# Mutating a nanobody against a bacterial plasmid maintenance system killer

The nanobody in this study covers a patch of strands and loops on a bacterial protein called plasmid maintenance system killer. The patch is rich in acidic side chains, with an arginine, a histidine and a leucine among them.

Target sequence: MIKSFADRDTERLFMGRKSRAIPEQARRRAQVKLAQLNRVESVEELARPPGNRLHKLSGDREGQWSVSINARYRICFLFEDGDAHDVEVTDYH

Starting nanobody: QVQLVESGGGLVQAGGSLRLSCAASGFTSNVPAMAWYRQAPGKEREWVAAIFLKSGITRYADSVKGRFTISRDNAKNTVYLQMNSLKPEDTAVYYCNVRALDASGRSVNYWGQGTQVTVSA

Structure prediction before any mutation:
Amino acid sequence: MIKSFADRDTERLFMGRKSRAIPEQARRRAQVKLAQLNRVESVEELARPPGNRLHKLSGDREGQWSVSINARYRICFLFEDGDAHDVEVTDYH
Amino acid sequence: QVQLVESGGGLVQAGGSLRLSCAASGFTSNVPAMAWYRQAPGKEREWVAAIFLKSGITRYADSVKGRFTISRDNAKNTVYLQMNSLKPEDTAVYYCNVRALDASGRSVNYWGQGTQVTVSA
Repeated sequence: MIKSFADRDTERLFMGRKSRAIPEQARRRAQVKLAQLNRVESVEELARPPGNRLHKLSGDREGQWSVSINARYRICFLFEDGDAHDVEVTDYH
Repeated sequence: QVQLVESGGGLVQAGGSLRLSCAASGFTSNVPAMAWYRQAPGKEREWVAAIFLKSGITRYADSVKGRFTISRDNAKNTVYLQMNSLKPEDTAVYYCNVRALDASGRSVNYWGQGTQVTVSA
């Protein structure tokens, strides 16, 4: 389950509210990915579908995982003991 | 205006301890994570530790596990690095790093100026 969000805009997006975290055109796709993240019991379940492009991050995001929303946006999060923490919707840069 | 100020560096004998501080100010939103990096002369900057401020989860590089502890003071937006059992190999400039959202919602990394840690044999 998702236990915390890194920012209010990601939390609002998950709750079905207006958010600056992602353009409106990509909102539904983001919400589908967040709902999946909320349901999984292990991070490896997020490897499907392959379009998630699940991988560990390094450098300035060391310790986090990434799931792709589209070409520009991703979900970054920590995963520990079946829960997702500090969930953040952000662009690739 | 965003500012990160590191302090607490110095000269210490091997086996000794130091506590680094990083004070963060000027952020318009909550800071999701703070981290420490270090750079020894002639080497690339390397990650040392992170604390994720919503969950309180901490992560450490293998080279410092069991010796270093990252912690925070919720009241002051300040992060600490307690460094115990210091070795000459820990000699480096230590940098504070913050990832935060700017006004447009973009994720941006901010860096402090660094504090020198020197561990003598």

Residues are numbered sequentially along each chain, not by an antibody scheme. All structures and binding effects described here are inferred by computation, and none has been measured. Each mutant is made from the best design so far, the incumbent, and compared with it.

## F52S

What happens when the binder's F52, in CDR2, becomes serine?

Prediction: F52S is strongly deleterious. The phenylalanine rests against target Q64 and L78, whereas the mutant cannot be placed on the target with confidence. Serine is probably too small and polar to cover the leucine.

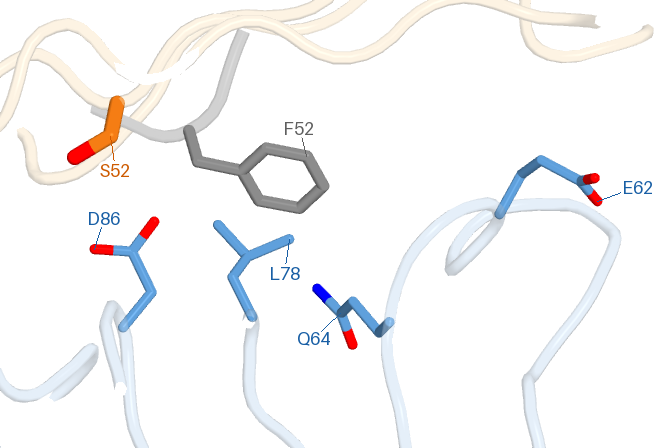
F52S beside target E62, Q64, L78 and D86, with the old side chain gray, the new one orange and the target's residues blue. In every panel, a dashed line is a polar contact in that particular model; only those that persist from model to model count as bonds in the text.

## N109D

How does the binder fare with aspartate for N109, in CDR3?

Prediction: This mutation is strongly deleterious. The asparagine touches target D60 and hydrogen-bonds to it, but no reliable pose emerges for the mutant. Aspartate keeps the shape while replacing a hydrogen-bond donor with a negative charge, which D60 would be expected to repel.

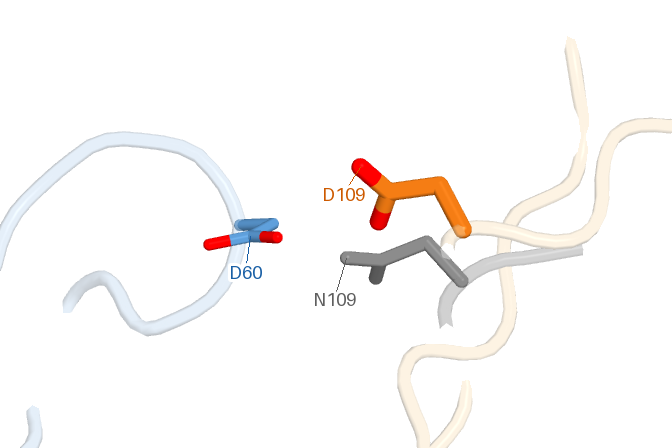
N109D near target D60, with the two models superimposed.

## S55A

What follows from changing S55, in CDR2, to alanine?

Prediction: The effect is deleterious. The serine lies against target H85 and hydrogen-bonds to target D86 through both backbone and side chain. With alanine the pose becomes uncertain, suggesting that the hydroxyl helps secure this loop.

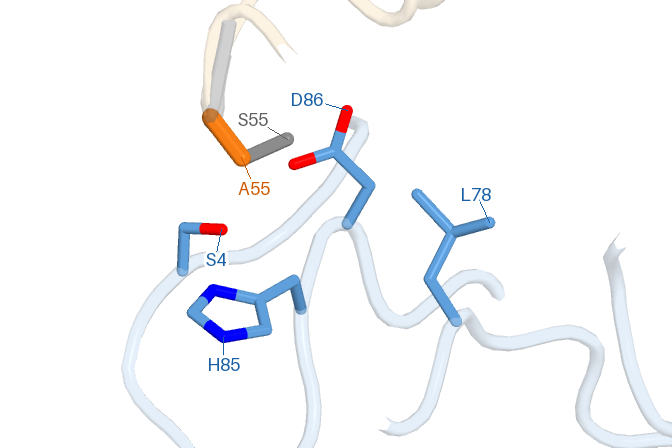
S55A with target S4, L78, H85 and D86.

## F52G and R59Y

What do F52G and R59Y, both in CDR2, do together?

Prediction: The pair is strongly deleterious, and its placement is unreliable. Glycine has no side chain to cover target Q64 and L78, and tyrosine cannot reproduce the salt bridge from binder R59 to target E80. Losing the ring alone could account for this, given F52S, so the cost of R59Y is unknown.

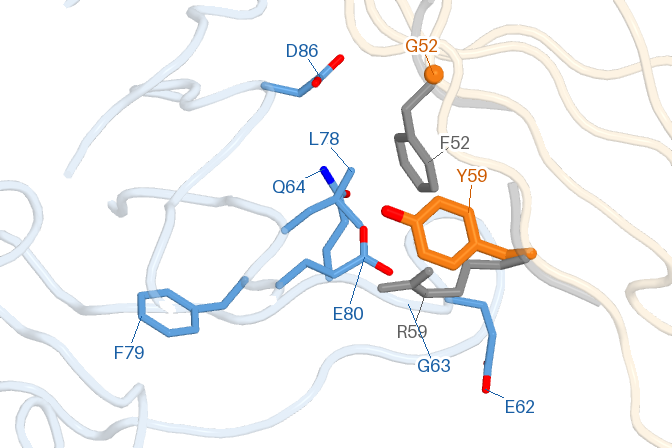
F52G and R59Y among target E62, Q64, L78, E80 and D86, with the two models superimposed.

## R99K and R106F

How does CDR3 respond to R99K combined with R106F?

Prediction: These mutations are strongly deleterious and leave no dependable pose. Binder R99 hydrogen-bonds to the backbone of target D60 and lies against target R61 despite their like charges, while binder R106 only grazes target D91 and H93. Lysine may be a poor substitute for arginine's flat, multi-donor tip, or the charge at 106 may matter. The two effects cannot be separated.

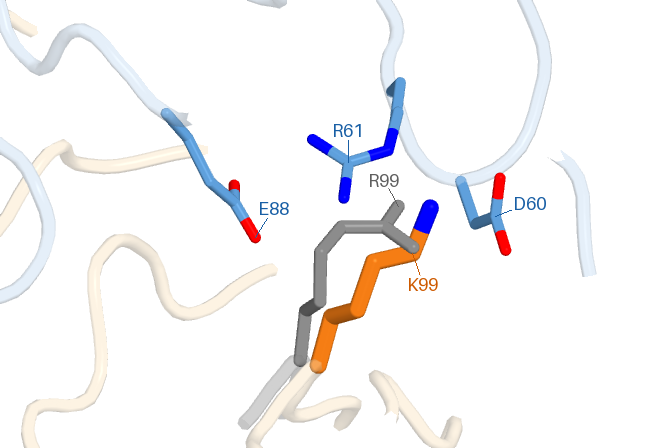
R99K near target D60, R61 and E88, with the two models superimposed.

## K54A and G105L

What comes of pairing K54A in CDR2 with G105L in CDR3?

Prediction: The combination is beneficial and becomes the incumbent. Alanine gives up the lysine's contact with target A6 but keeps the backbone hydrogen bond to target D86. Where glycine had no lasting contact, leucine reaches target D9, R20 and A21. This added buried surface is a plausible source of the gain, although neither mutation is tested alone.

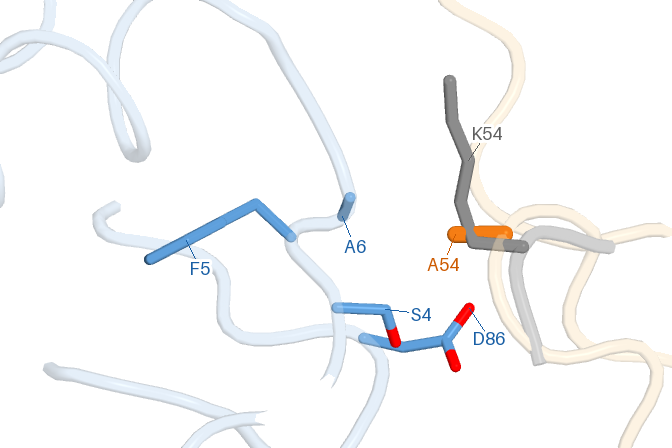
K54A beside target S4, F5, A6 and D86.

## S107R

What is the effect of arginine in place of S107, in CDR3?

Prediction: S107R is deleterious. The serine's hydrogen bond to target R61 gives way to salt bridges with target D7 and E88 and a hydrogen bond to target T90. However, binder P32 loses touch with target A6, and binder L101 with target D7. The long side chain may gain its partners by displacing its neighbors.

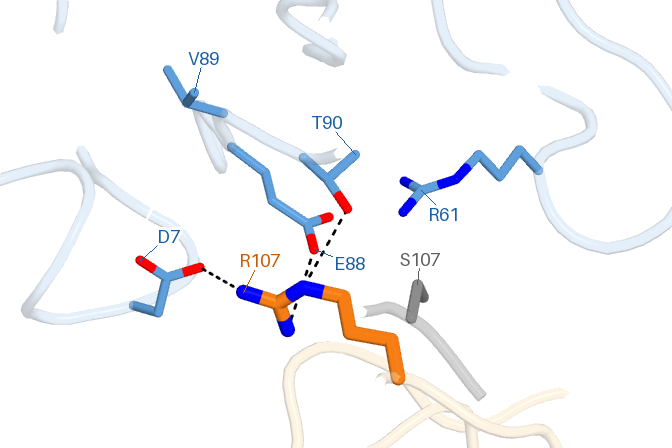
S107R with target D7, R61, E88, V89 and T90.

## N30F

What happens when N30, in CDR1, becomes phenylalanine?

Prediction: The mutation is neutral and is not kept. Asparagine only brushes target A6, D7 and R8. The ring settles against A6 and D7, and binder P32 gains contact with target E88, but extra contact at this polar edge apparently adds little.

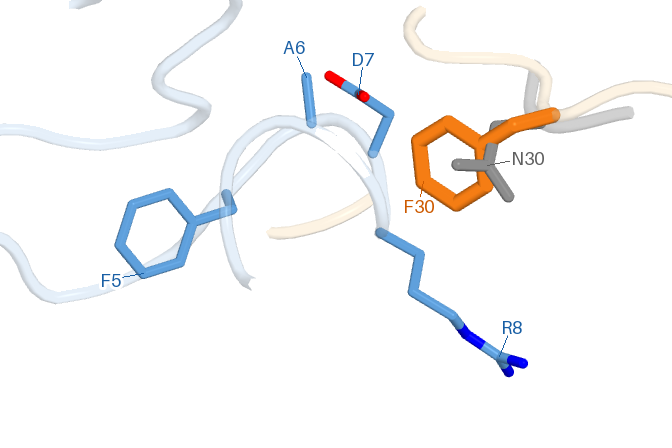
N30F beside target F5, A6, D7 and R8.

## S55N and R99T

How does the binder fare with S55N in CDR2 and R99T in CDR3?

Prediction: Together they are strongly deleterious, and the nanobody docks differently. Position 55 leaves target H85 and D86 to hydrogen-bond with target Q31. Position 99 leaves target D60 and R61, touching target F14 and hydrogen-bonding to target N38. These contacts belong to another pose, which suggests that one or both mutations undermine the original one.

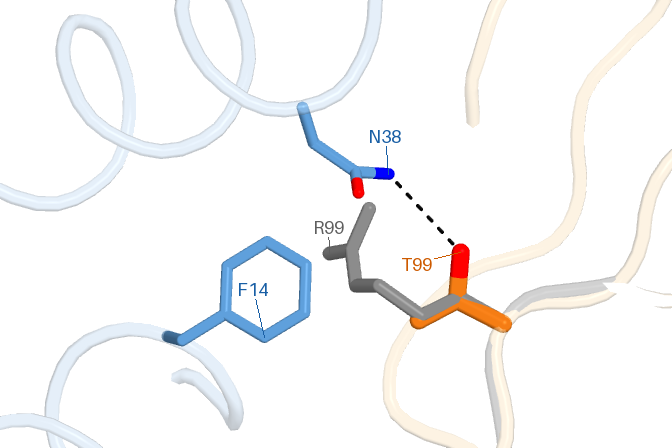
R99T with target F14 and N38, with the two models superimposed.

## F52Q

What does glutamine do in place of F52, in CDR2?

Prediction: It is deleterious. In the incumbent, the ring touches target Q64, L78 and D86, and glutamine keeps only the last two. Nearby, binder S55 loses contact with target H85, while binder I57 and R59 both lose target E80. New hydrogen bonds from binder N30 to target D9 and from binder Y37 to target D60 do not compensate. The ring may help seat all of CDR2.

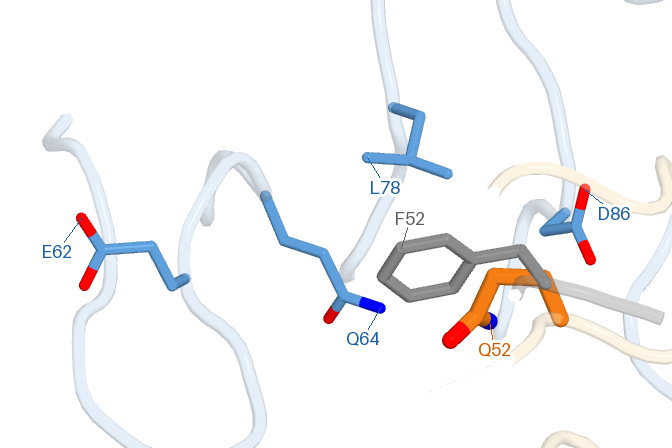
F52Q among target E62, Q64, L78 and D86.

## N30G and A54S

What follows from combining N30G in CDR1 with A54S in CDR2?

Prediction: The outcome is deleterious. Glycine drops the asparagine's faint contacts with target A6, D7 and R8. Serine keeps the backbone bond to target D86 and adds a hydrogen bond to the backbone of target F5, while binder Y37 gains one to the backbone of target D60. The contacts do not explain the decline, though glycine may loosen CDR1.

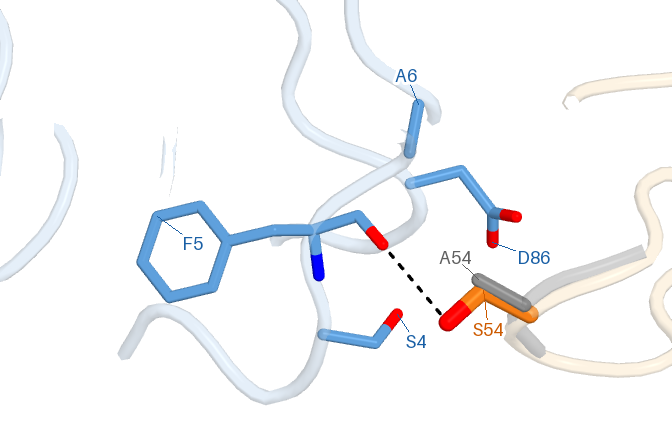
A54S beside target S4, F5, A6 and D86.

## F52V and R99N

What do F52V in CDR2 and R99N in CDR3 do as a pair?

Prediction: The double mutant is deleterious and takes a different pose. Position 52 moves from target Q64, L78 and D86 to target F14 and M15. Position 99 abandons target D60 and R61 for contact with target G16 and a hydrogen bond to target Q31. Both replacements are shorter and may fail to reach the old partners, but either could drive the move.

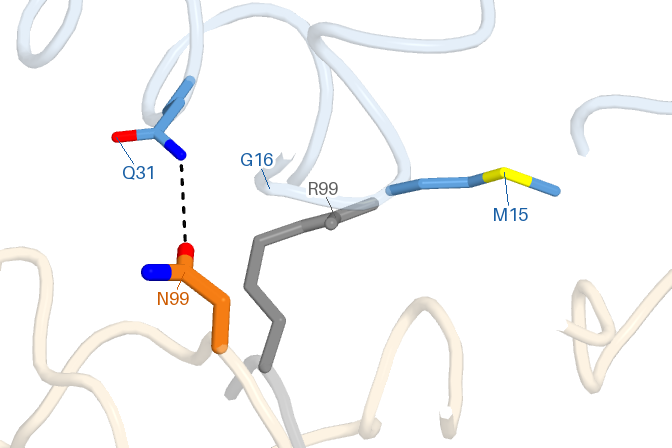
R99N with target M15, G16 and Q31, with the two models superimposed.

## A54Y

How does tyrosine serve in place of A54, in CDR2?

Prediction: A54Y is deleterious. The backbone bond to target D86 survives and the ring reaches target A6, as the original lysine did, but binder F52 loses contact with D86. A bulky ring here may shift the loop enough to disturb that neighbor.

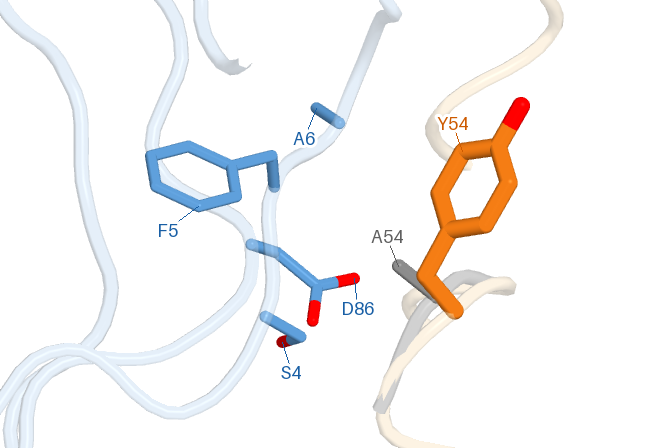
A54Y beside target S4, F5, A6 and D86.

## L105Y

What happens when L105, in CDR3, becomes tyrosine?

Prediction: The change is deleterious. Tyrosine retains leucine's contacts with target D9, R20 and A21, adding a hydrogen bond to D9 and another from its backbone to target T90. Binder Y37 also gains a bond to the backbone of target D60. Nothing in these contacts accounts for the setback.

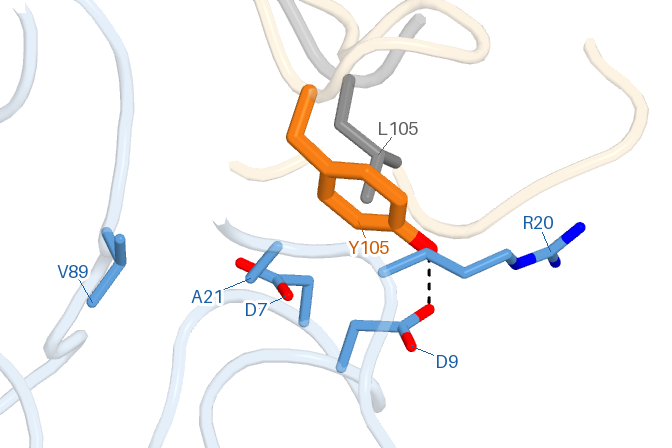
L105Y with target D7, D9, R20, A21 and V89.

## N109H

What is the effect of histidine in place of N109, in CDR3?

Prediction: N109H is beneficial, and this mutant becomes the incumbent. By this stage the asparagine offers target D60 only a hydrogen bond. Histidine keeps that bond and also lays its ring against D60, while binder R99 stops pressing on target R61. Taken with N109D, this suggests that D60 suits a donor without negative charge, especially one with more surface to offer.

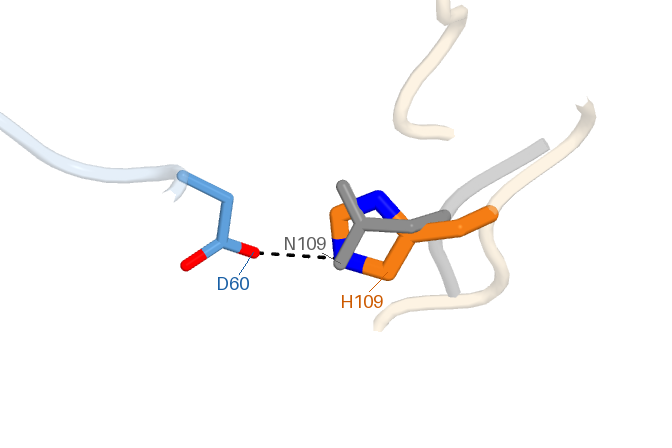
N109H next to target D60.

## R59K and L101W

What comes of R59K in CDR2 together with L101W in CDR3?

Prediction: The pair is neutral, so the incumbent stays. Like arginine, lysine touches target G63 and forms a salt bridge with target E80. Tryptophan keeps leucine's contacts with target D7 and E88, adds target A6 and hydrogen-bonds to E88. Binder L105 gains contact with target Y73 and T90, but binder P32 loses A6 and binder R99 again meets target R61. Gains and losses may cancel.

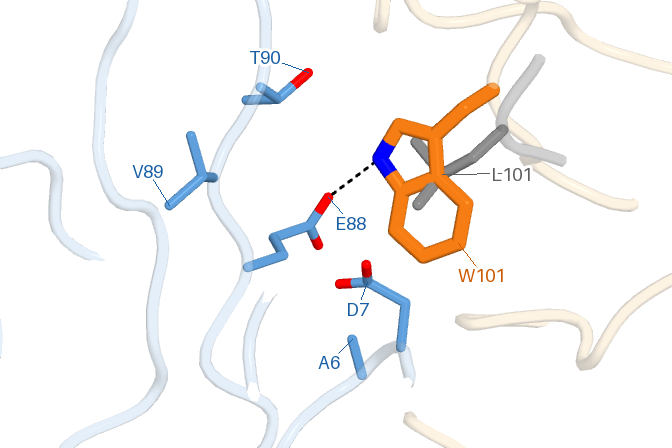
L101W among target A6, D7, E88, V89 and T90.

## P32K and L53S

How does the binder respond to P32K in CDR1 with L53S in CDR2?

Prediction: This combination is deleterious. Lysine keeps proline's contacts with target A6 and E88 and forms salt bridges with target D7 and E88, but binder L101 loses both of those acids. Position 53 skims target D86 before and after, while binder F52 loses contact with it. As with S107R, a long cation may crowd out existing packing, although L53S could also contribute.

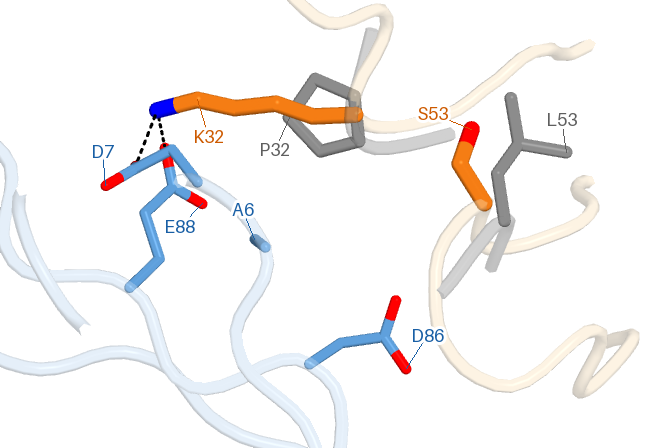
P32K and L53S with target A6, D7, D86 and E88.

## L105Y with H109 present

What does L105Y, in CDR3, do now that the binder carries H109?

Prediction: Here it is neutral and is not adopted. In this incumbent, leucine nestles against target D9, A21, I22 and V89, and its backbone hydrogen-bonds to target T90 and to the backbone of target D91. Tyrosine touches D9, V89 and target R20, without those bonds. The contacts do not reveal why it costs less than before, but tyrosine improves on leucine in neither background.

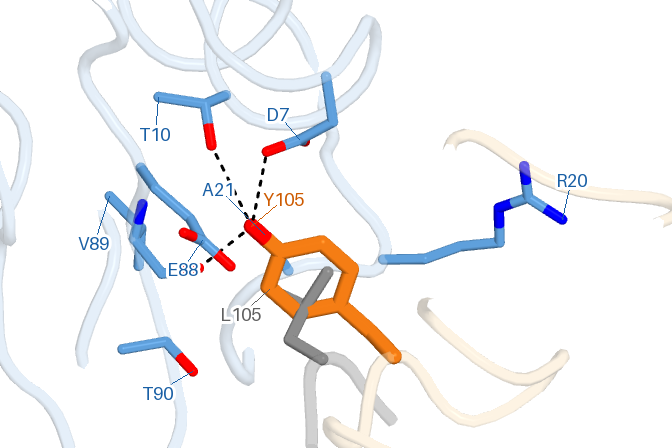
L105Y with target D7, R20, A21, V89 and T90.

## A103P and S107D

What follows when A103P and S107D enter CDR3 together?

Prediction: Their joint effect is neutral, and neither is carried forward. Proline, like alanine, makes only glancing contact with target A21. Aspartate turns the serine's hydrogen bond to target R61 into a salt bridge but sits near the like charge of target D60, so attraction and repulsion may offset each other. Binder L105 trades its backbone bond to target T90 for simple contact, and binder R99 regains contact with R61.

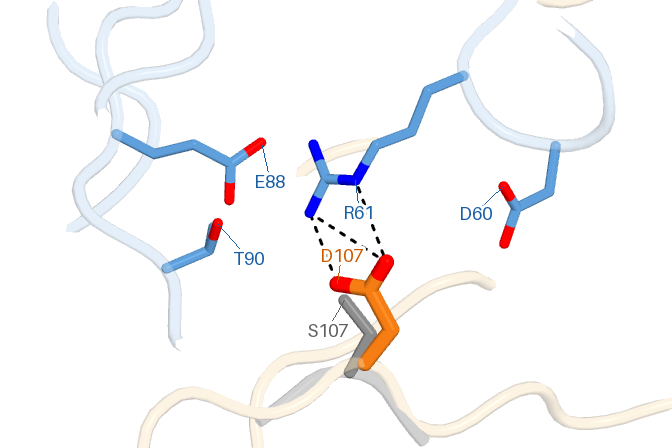
S107D among target D60, R61, E88 and T90.

## The resulting design

The best design carries K54A, G105L and N109H. It is predicted to bind far better than the starting nanobody, and its interface is modelled with confidence.

Final sequence: QVQLVESGGGLVQAGGSLRLSCAASGFTSNVPAMAWYRQAPGKEREWVAAIFLASGITRYADSVKGRFTISRDNAKNTVYLQMNSLKPEDTAVYYCNVRALDASLRSVHYWGQGTQVTVSA

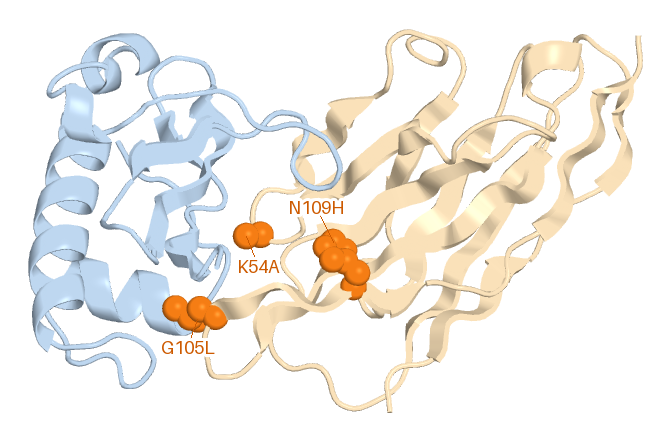
The whole final complex, with the target pale blue, the binder pale orange and side chains that differ from the start as orange spheres.

## What this target wants from a binder

In CDR2, the predictions favor the aromatic F52 over target Q64, L78 and D86, and the hydroxyl of S55 for D86. They prefer alanine to tyrosine at binder position 54, whose backbone also bonds to D86. Binder I57 lies against target L78, E80 and H85, and a positive charge at position 59 pairs with E80. From the framework, W47 rests on target E62.

In CDR3, they favor leucine at 105 against target D9, A21, I22 and V89, histidine at 109 for target D60, and a short polar side chain at 107 for target R61. Binder R99 and R106 end up in salt bridges with target E88 and D91, respectively. Both look worth keeping, although neither is mutated alone.

The predictions disfavor small or polar replacements for F52, an acid at 109, and long cations aimed at target D7 and E88, where binder P32 and L101 already fit. On this acidic surface, added salt bridges and hydrogen bonds often bring no predicted gain, so each is best weighed against the contacts it displaces.